Client: My target is a type II toxin-antitoxin system RelE/ParE family toxin from Actinomycetota: MTQELRVHSDARREFNDAIDYYERESPGLGLLFTDEVDAGFARIRKHPGAAPQVAKDVRKLVLAKFPYNLIYETREDSLRILAVAHQRKRPYYWRGRR

My starting nanobody is: DVQLVESGGGSVQAGGSLRLSCAASGRFFRRSTMAWFRQAPGKEREFVVAIQVIFGETSYADSVKGRFTISVDNAKDTVYLQMNSLKPEDTAVYYCAARPIIRRSREDYQYWGLGTQVTVSS

Backbone model:
């Protein structure tokens, strides 16, 4: 049941903006954020149905150590990261990325 | 310090294939962009391909697009370069290189392997 994980270009941009922000806050913090996101991807691959649904075929995995969520869509042959979303962002701002 | 260890170089006839490997440390590996460069005798070192490991995003030089494929084995912290349809012009020392993901400038790869020779004869 392991599916290919794909990442929307806007989610990549959000990730890159986040690591830049955290690195400016404290050297090395951007790498810790990278580790947390990578661990989140691993959890999504292993248990794609475990995180709560927020829309049809879309789930939200909450990161434990940073105020971010991974928003992902489940598809028949793949998993797709729609957003690396700061928790203060407007809900569902990513829905146009489907 | 991070060490990058290349392997898989050798001699092959034109039209043949080789697979290069580059092993790196685990936490650095997923935090990095990995790349292959090559340098033929008397020429400047040139970019071949890169991959941002966490996302698998790739970028290829035009001269190798369609013939070379980069891939990642996260279990072994290893990047592979599959080289198909090799030409004599591909003869070079191939270097594995890495830069941290947080240094998003394209200017500098900080870590380099010692290189592996690829020779393509006609």
């Amino acid at each position: 049941m392991t599916q290919e994980l794909r990442v929307h270009s806007d989610a990549r941009r959000e990730f890159n903006d986040a690591i830049d922000y955290y690195e400016r806050e404290s050297p090395g913090l951007g790498l810790l954020f990278t580790d947390e996101v990578d661990a989140g991807f691993a959890r999504i691959r292993k248990h794609p149905g475990a995180a709560p649904q927020v829309a049809k075929d879309v789930r939200k995995l909450v990161l434990a150590k940073f105020p971010y969520n991974l928003i992902y869509e489940t598809r028949e042959d793949s998993l797709r990261i729609l957003a690396v979303a700061h928790q203060r962002k407007r809900p569902y701002y990513w829905r146009g990325r489907r | 310090d991070v060490q990058l260890v290349e392997s898989g170089g050798g001699s092959v006839q034109a039209g043949g294939s080789l697979r290069l490997s580059c092993a790196a440390s685990g936490r650095f590996f997923r935090r990095s962009t990995m790349a292959w460069f090559r340098q033929a005798p008397g020429k400047e070192r040139e970019f071949v391909v890169a991959i941002q490991v966490i996302f698998g995003e790739t970028s290829y030089a035009d001269s190798v697009k369609g013939r070379f494929t980069i891939s990642v084995d996260n279990a072994k912290d290893t990047v592979y370069l599959q080289m198909n349809s090799l030409k004599p012009e591909d003869t070079a020392v191939y270097y594995c290189a890495a830069r941290p993901i947080i240094r998003r400038s394209r200017e500098d790869y900080q870590y380099w392997g010692l290189g592996t020779q690829v020779t393509v004869s006609s």

Where does it sit?

Consultant: On a mostly helical surface, where the target's V7, F15, I19, L31, V37 and F41 lie among charged residues such as R12, D20, E23, D35 and D38. All three nanobody CDRs reach it. Numbering is sequential along each chain. The structures and binding effects I describe are predicted, not measured.

Client: The binder's I54, in CDR2, packs against the target's F15, D38 and F41, and its I101, in CDR3, against F15, I19 and T34. Does I54M/I101W make it stickier?

Consultant: No, it is predicted to be far less sticky, with no reliable placement on the target. Tryptophan may be too bulky, but the two edits can't be separated.

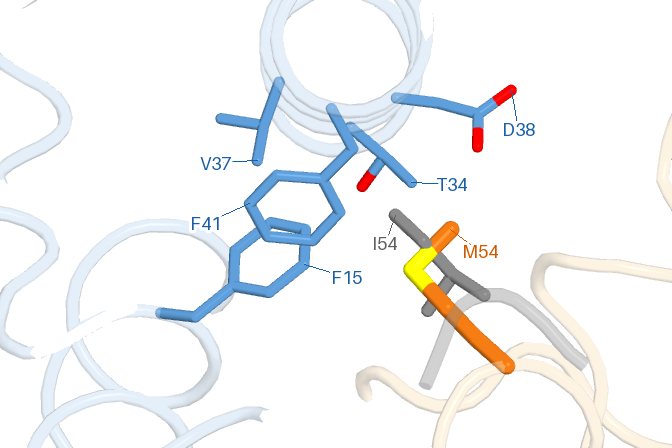
I54M near the target's F15, D38 and F41, with the old side chain gray, the new one orange and target residues blue. Dashes in these pictures mark polar contacts in a single prediction; the text follows the consensus of the predictions, so the two can differ.

Client: The binder's F55, in CDR2, rests on the target's V7, R12, F15 and F41. Can I order F55Y without worrying about losing binding?

Consultant: No, predicted binding drops sharply, and the pose becomes uncertain. Tyrosine adds only a hydroxyl, so this largely hydrophobic spot probably lacks room or a polar partner for it.

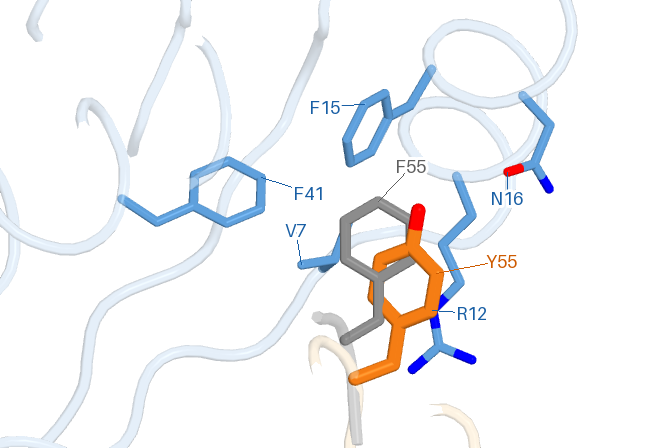
F55Y with the target's V7, R12, F15 and F41.

Client: The binder's R30, in CDR1, forms a salt bridge with the target's D38. If I combine edits there and at I101, as R30K/I101L, would binding suffer?

Consultant: Yes, it is expected to suffer, and no dependable pose emerges. Charge and hydrophobicity are preserved, so side-chain shape may matter at either position.

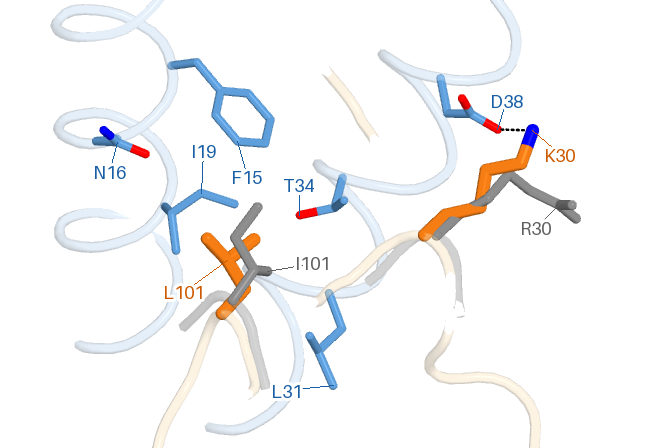
R30K/I101L with the target's F15, I19, T34 and D38.

Client: The binder's R31, in CDR1, touches the target's L31 and pairs with D35. Which direction does affinity move with R31Y?

Consultant: Downward, in the prediction. Tyrosine touches the target's L31, T34, D35 and D38, hydrogen-bonding to both aspartates, while the binder's I54 loses F41. The wider contact apparently doesn't repay the lost salt bridge.

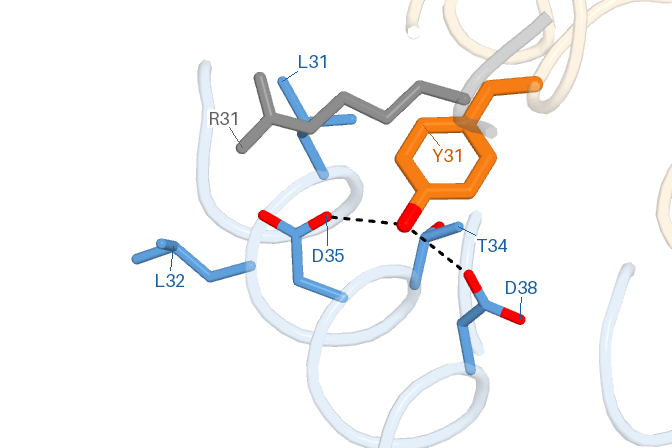
R31Y with the target's L31, T34, D35 and D38.

Client: The binder's R104, in CDR3, leans on the target's N16. Does R104A make it stickier?

Consultant: No, less sticky, as modelled. Alanine makes no lasting contact, although the binder's R31 gains the target's T34. Position 104 probably needs a polar side chain that reaches the target.

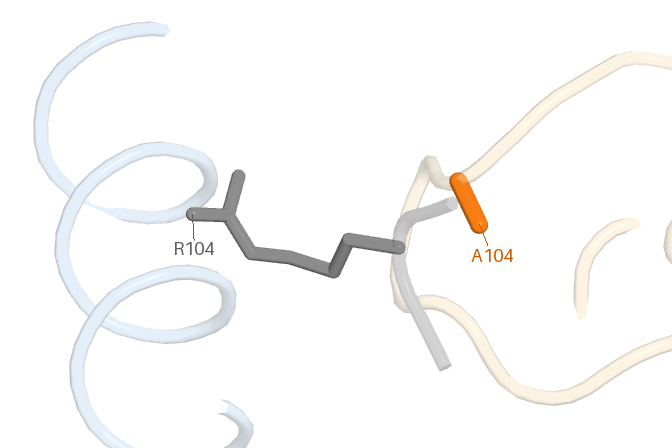
R104A, with the old binder laid onto the new pose and no target residue near enough to draw.

Client: The binder's I102, in CDR3, sits against the target's E23, G30 and L31. Can I safely order I102T?

Consultant: Yes, binding is predicted to improve. Threonine keeps those neighbours and adds the target's I19, while the binder's R104 gains a hydrogen bond to the backbone of N16. A smaller, more polar residue may settle better beside E23. This variant becomes the parent sequence.

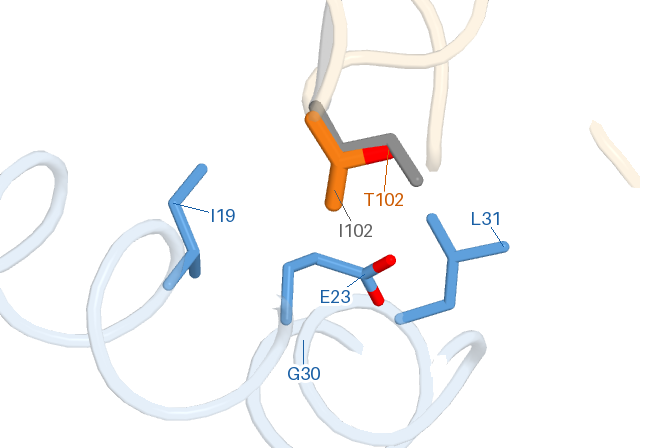
I102T with the target's I19, E23, G30 and L31.

Client: In this parent, the binder's F55 also reaches the target's V37, and I101 still meets F15, I19 and T34. Would binding suffer with F55W/I101L?

Consultant: Yes, badly, according to the prediction. Tryptophan loses V37 but keeps the other contacts, and leucine retains only F15. Either could be a poor fit.

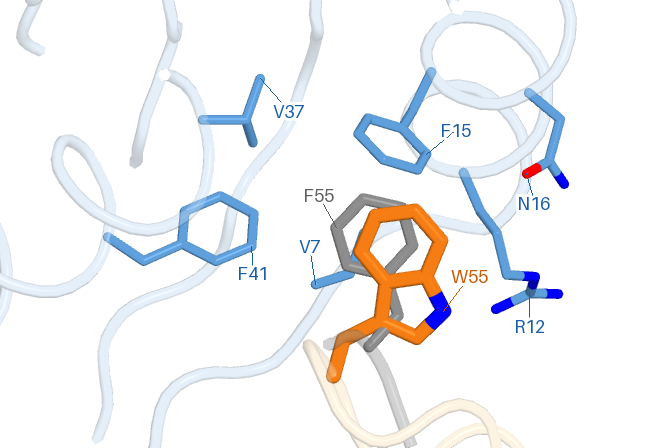
F55W with the target's V7, R12, F15, V37 and F41.

Client: The binder's E57, in CDR2, forms a salt bridge with the target's R12, while R103, in CDR3, has no stable contact. Which way does affinity move with E57D/R103K?

Consultant: Predicted affinity stays about where it is. The shorter aspartate still pairs with R12, and lysine stays free of the target, which likely explains the tolerance. The parent sequence stands.

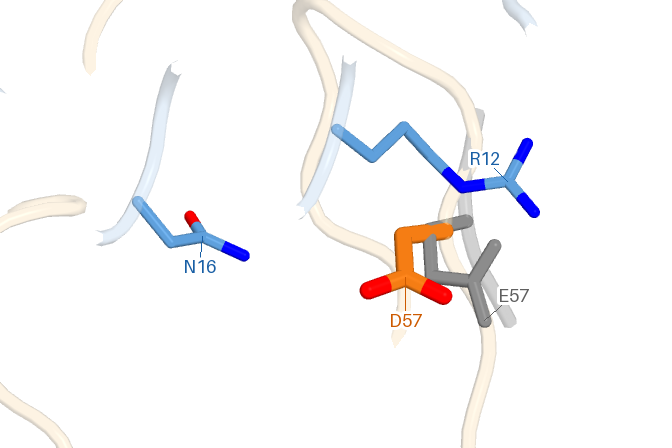
E57D with the target's R12 and N16.

Client: The binder's I54 now lies against the target's V37, D38 and F41. Does I54T make it stickier?

Consultant: No, it is computed to be much less sticky. Threonine keeps only F41, and is probably too small and polar to cover this patch.

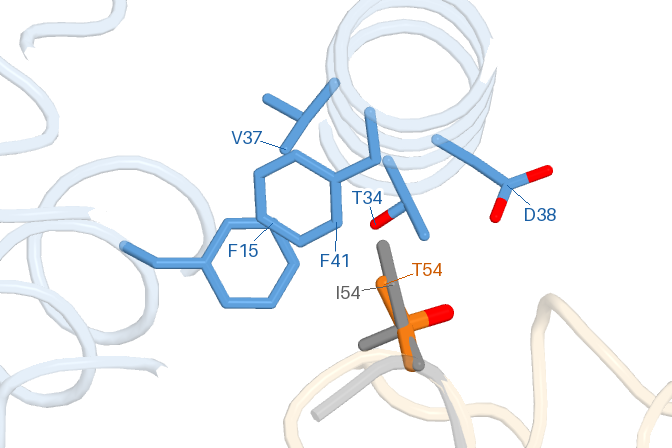
I54T with the target's V37, D38 and F41.

Client: At the same position, can I order I54F without losing binding?

Consultant: Yes, binding is expected to hold steady. The ring keeps isoleucine's partners and adds the target's F15 and T34, while the binder's Q52 loses a hydrogen bond to N16. A larger hydrophobic group seems to fit without benefit, so the parent keeps I54.

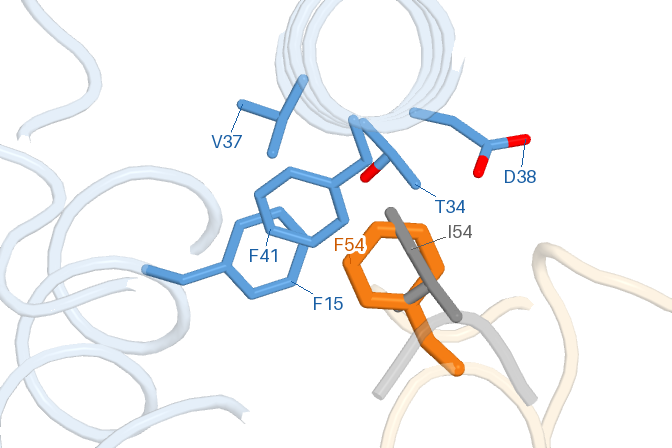
I54F with the target's F15, T34, V37, D38 and F41.

Client: The binder's F28, in CDR1, makes no lasting contact, and I101 touches the target's F15, I19 and T34. Would F28Y/I101V hurt binding?

Consultant: No, predicted binding is about level. Tyrosine also stays off the target, and valine loses F15 but keeps I19 and T34. Valine branches next to the backbone as isoleucine does, which may preserve the fit. Neither edit is kept at this point.

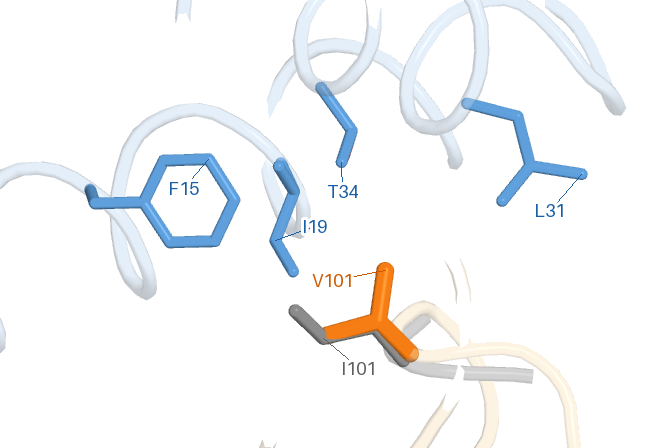
I101V with the target's F15, I19 and T34.

Client: The binder's R30 pairs with the target's D38 but also lies near the like-charged R45. Where does affinity go with R30K/I101M?

Consultant: Steeply downward in the prediction, with no trustworthy pose. R30K is shared with an earlier weakened variant, but both also alter I101, so the cause stays open.

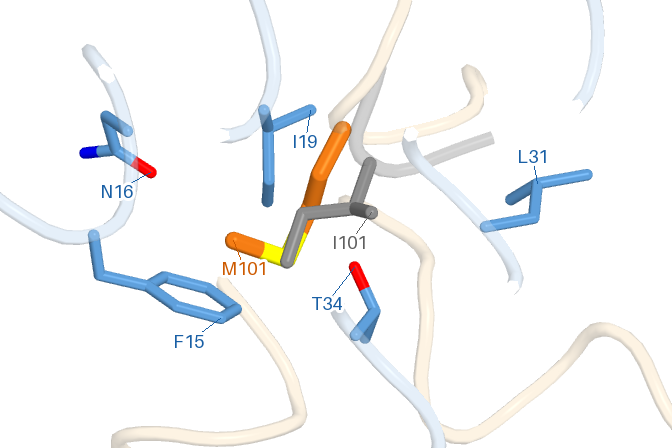
I101M with the target's F15, I19 and T34.

Client: Take the binder's R31, paired with the target's D35, and F55, on the patch around F15. Does R31E/F55W make it stickier?

Consultant: No, predicted binding is far weaker and the placement is unreliable. Glutamate could repel D35 and tryptophan could crowd the patch, though neither edit is isolated.

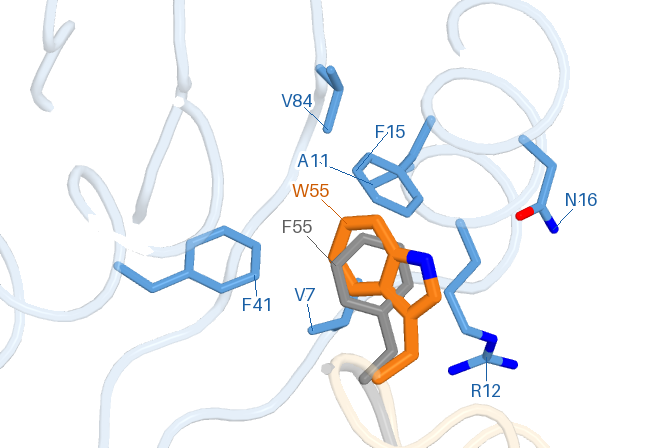
F55W with the target's V7, R12, F15 and F41.

Client: In the parent, the binder's R104 touches the target's N16, hydrogen-bonds to its backbone and forms a salt bridge with D20. Is R104H safe to order?

Consultant: Yes, binding should hold steady, by the prediction. Histidine gives up N16 but hydrogen-bonds to D20. Unlike alanine, it offers a polar link, which may be enough. The parent keeps R104.

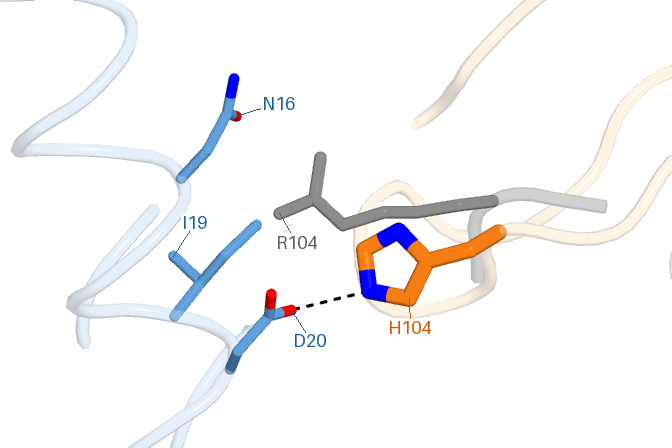
R104H with the target's N16, I19 and D20.

Client: Back to the binder's I54, beside the target's V37, D38 and F41. Would binding suffer with I54K?

Consultant: Yes, the predicted loss is large. Lysine touches F15 and T34 and pairs with D38, but loses V37 and F41, and the binder's R30 lets go of D38. It seems to trade away hydrophobic packing just to take over an existing salt bridge.

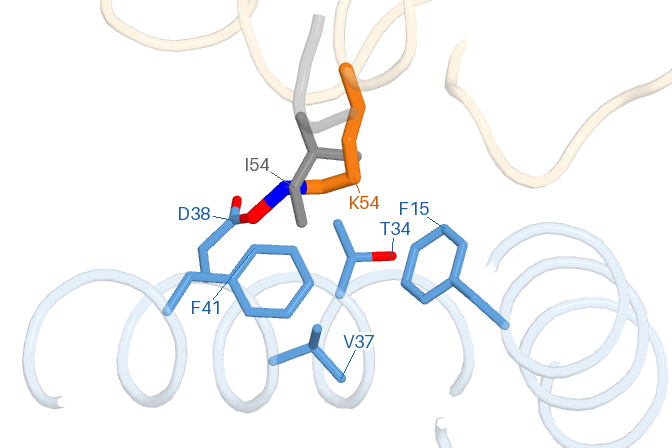
I54K with the target's F15, T34, V37, D38 and F41.

Client: The binder's R30 pairs with the target's D38, and T102 meets I19, E23, G30 and L31. Which direction does affinity take with R30Q/T102P?

Consultant: Far downward, as computed, and without a convincing pose. Glutamine removes a charge and proline restricts the loop, so either might be responsible.

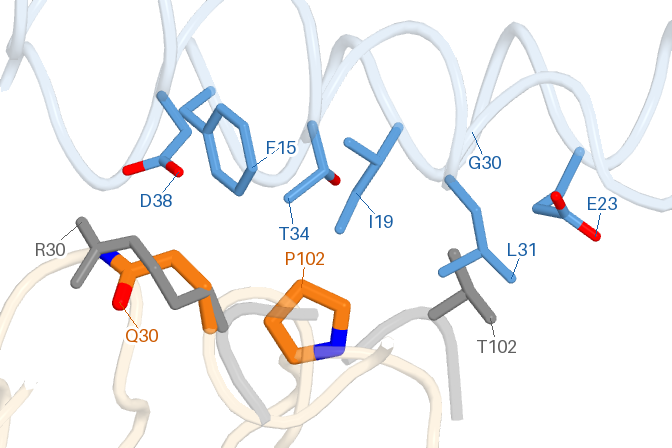
R30Q/T102P laid onto the parent's pose, with the target's I19, E23, L31 and D38.

Client: At those same positions, does R30S/T102I make the binder stickier?

Consultant: No, it is predicted to be less sticky. Serine touches and hydrogen-bonds to the target's D38 but forms no salt bridge, and isoleucine loses I19. Undoing I102T could explain the drop alone, so serine's share is unclear.

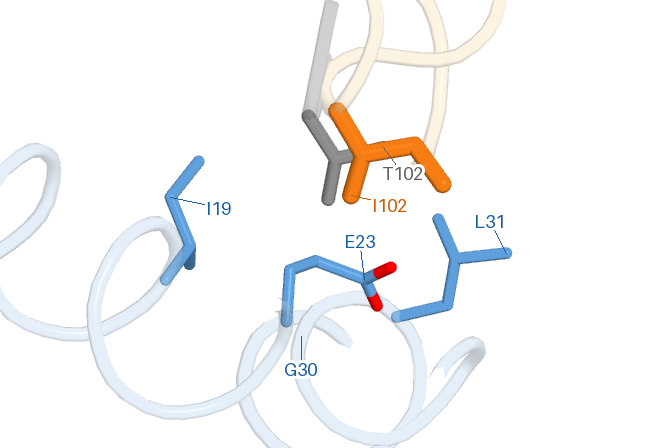
T102I with the target's I19, E23, G30 and L31.

Client: The binder's P100, in CDR3, has no stable contact, while I101 meets the target's F15, I19 and T34. Can I order P100L/I101V without worry?

Consultant: Yes, binding is expected to improve. Leucine reaches the target's L31, although valine keeps only T34 and the binder's Q52 and R104 lose their hydrogen bonds to N16. Since I101V changed little alongside F28Y, the new leucine packing plausibly helps, but P100L is never seen alone. Both edits enter the parent sequence.

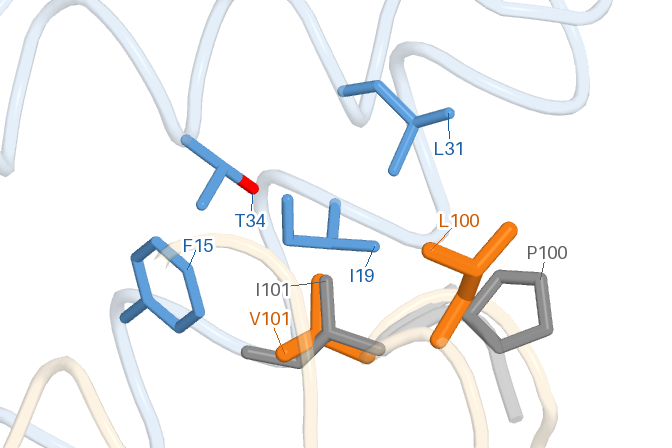
P100L/I101V with the target's F15, I19, L31 and T34.

Client: The binder's R31 still touches the target's L31 and pairs with D35. Would binding suffer with R31K?

Consultant: No, it is predicted to hold about steady. Lysine keeps L31 and the salt bridge, and also touches T34. Set against tyrosine, this suggests that the positive charge is what counts. The parent keeps R31.

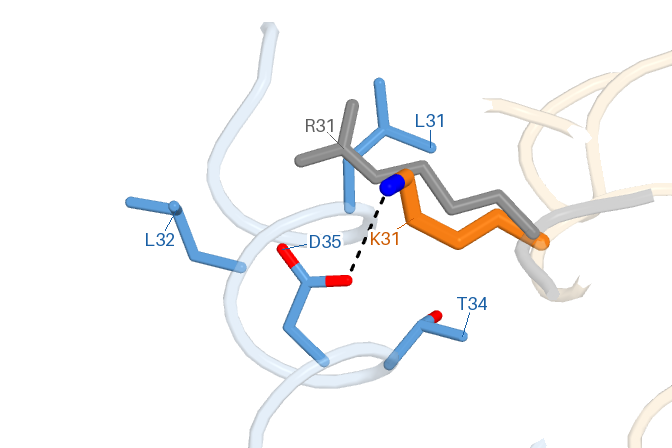
R31K with the target's L31, T34 and D35.

Client: Which design is best overall?

Consultant: The one carrying P100L/I101V/I102T, with a confidently modelled interface and far better predicted binding than the start: DVQLVESGGGSVQAGGSLRLSCAASGRFFRRSTMAWFRQAPGKEREFVVAIQVIFGETSYADSVKGRFTISVDNAKDTVYLQMNSLKPEDTAVYYCAARLVTRRSREDYQYWGLGTQVTVSS

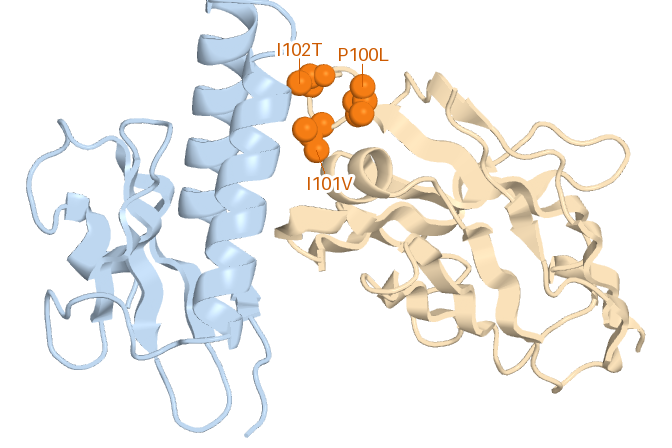
The final complex, with the target pale blue, the binder pale orange and side chains that differ from the start as orange spheres.

Client: So what does this target want from a binder?

Consultant: The predictions favor hydrophobic CDR2 residues over the target's F15 and F41: phenylalanine at binder position 55, and isoleucine or phenylalanine at 54. Around them, they favor complementary charges, with arginine or lysine at 31 for the target's D35 and an acid at 57 for R12. The binder's R27 and R30 also pair with D35 and D38, though neither is changed alone.

In CDR3, they favor leucine at 100 with valine at 101, against the target's L31 and T34, threonine at 102 beside I19 and E23, and arginine or histidine at 104 near D20.

They argue against threonine or lysine at 54, tyrosine at 31 or 55, and alanine at 104. Tryptophan at 55, replacements for R30, and leucine, methionine or tryptophan at 101 are suspect, but appear only in paired edits. Extra contacts that cost a salt bridge or hydrophobic cover are predicted to be a poor trade here.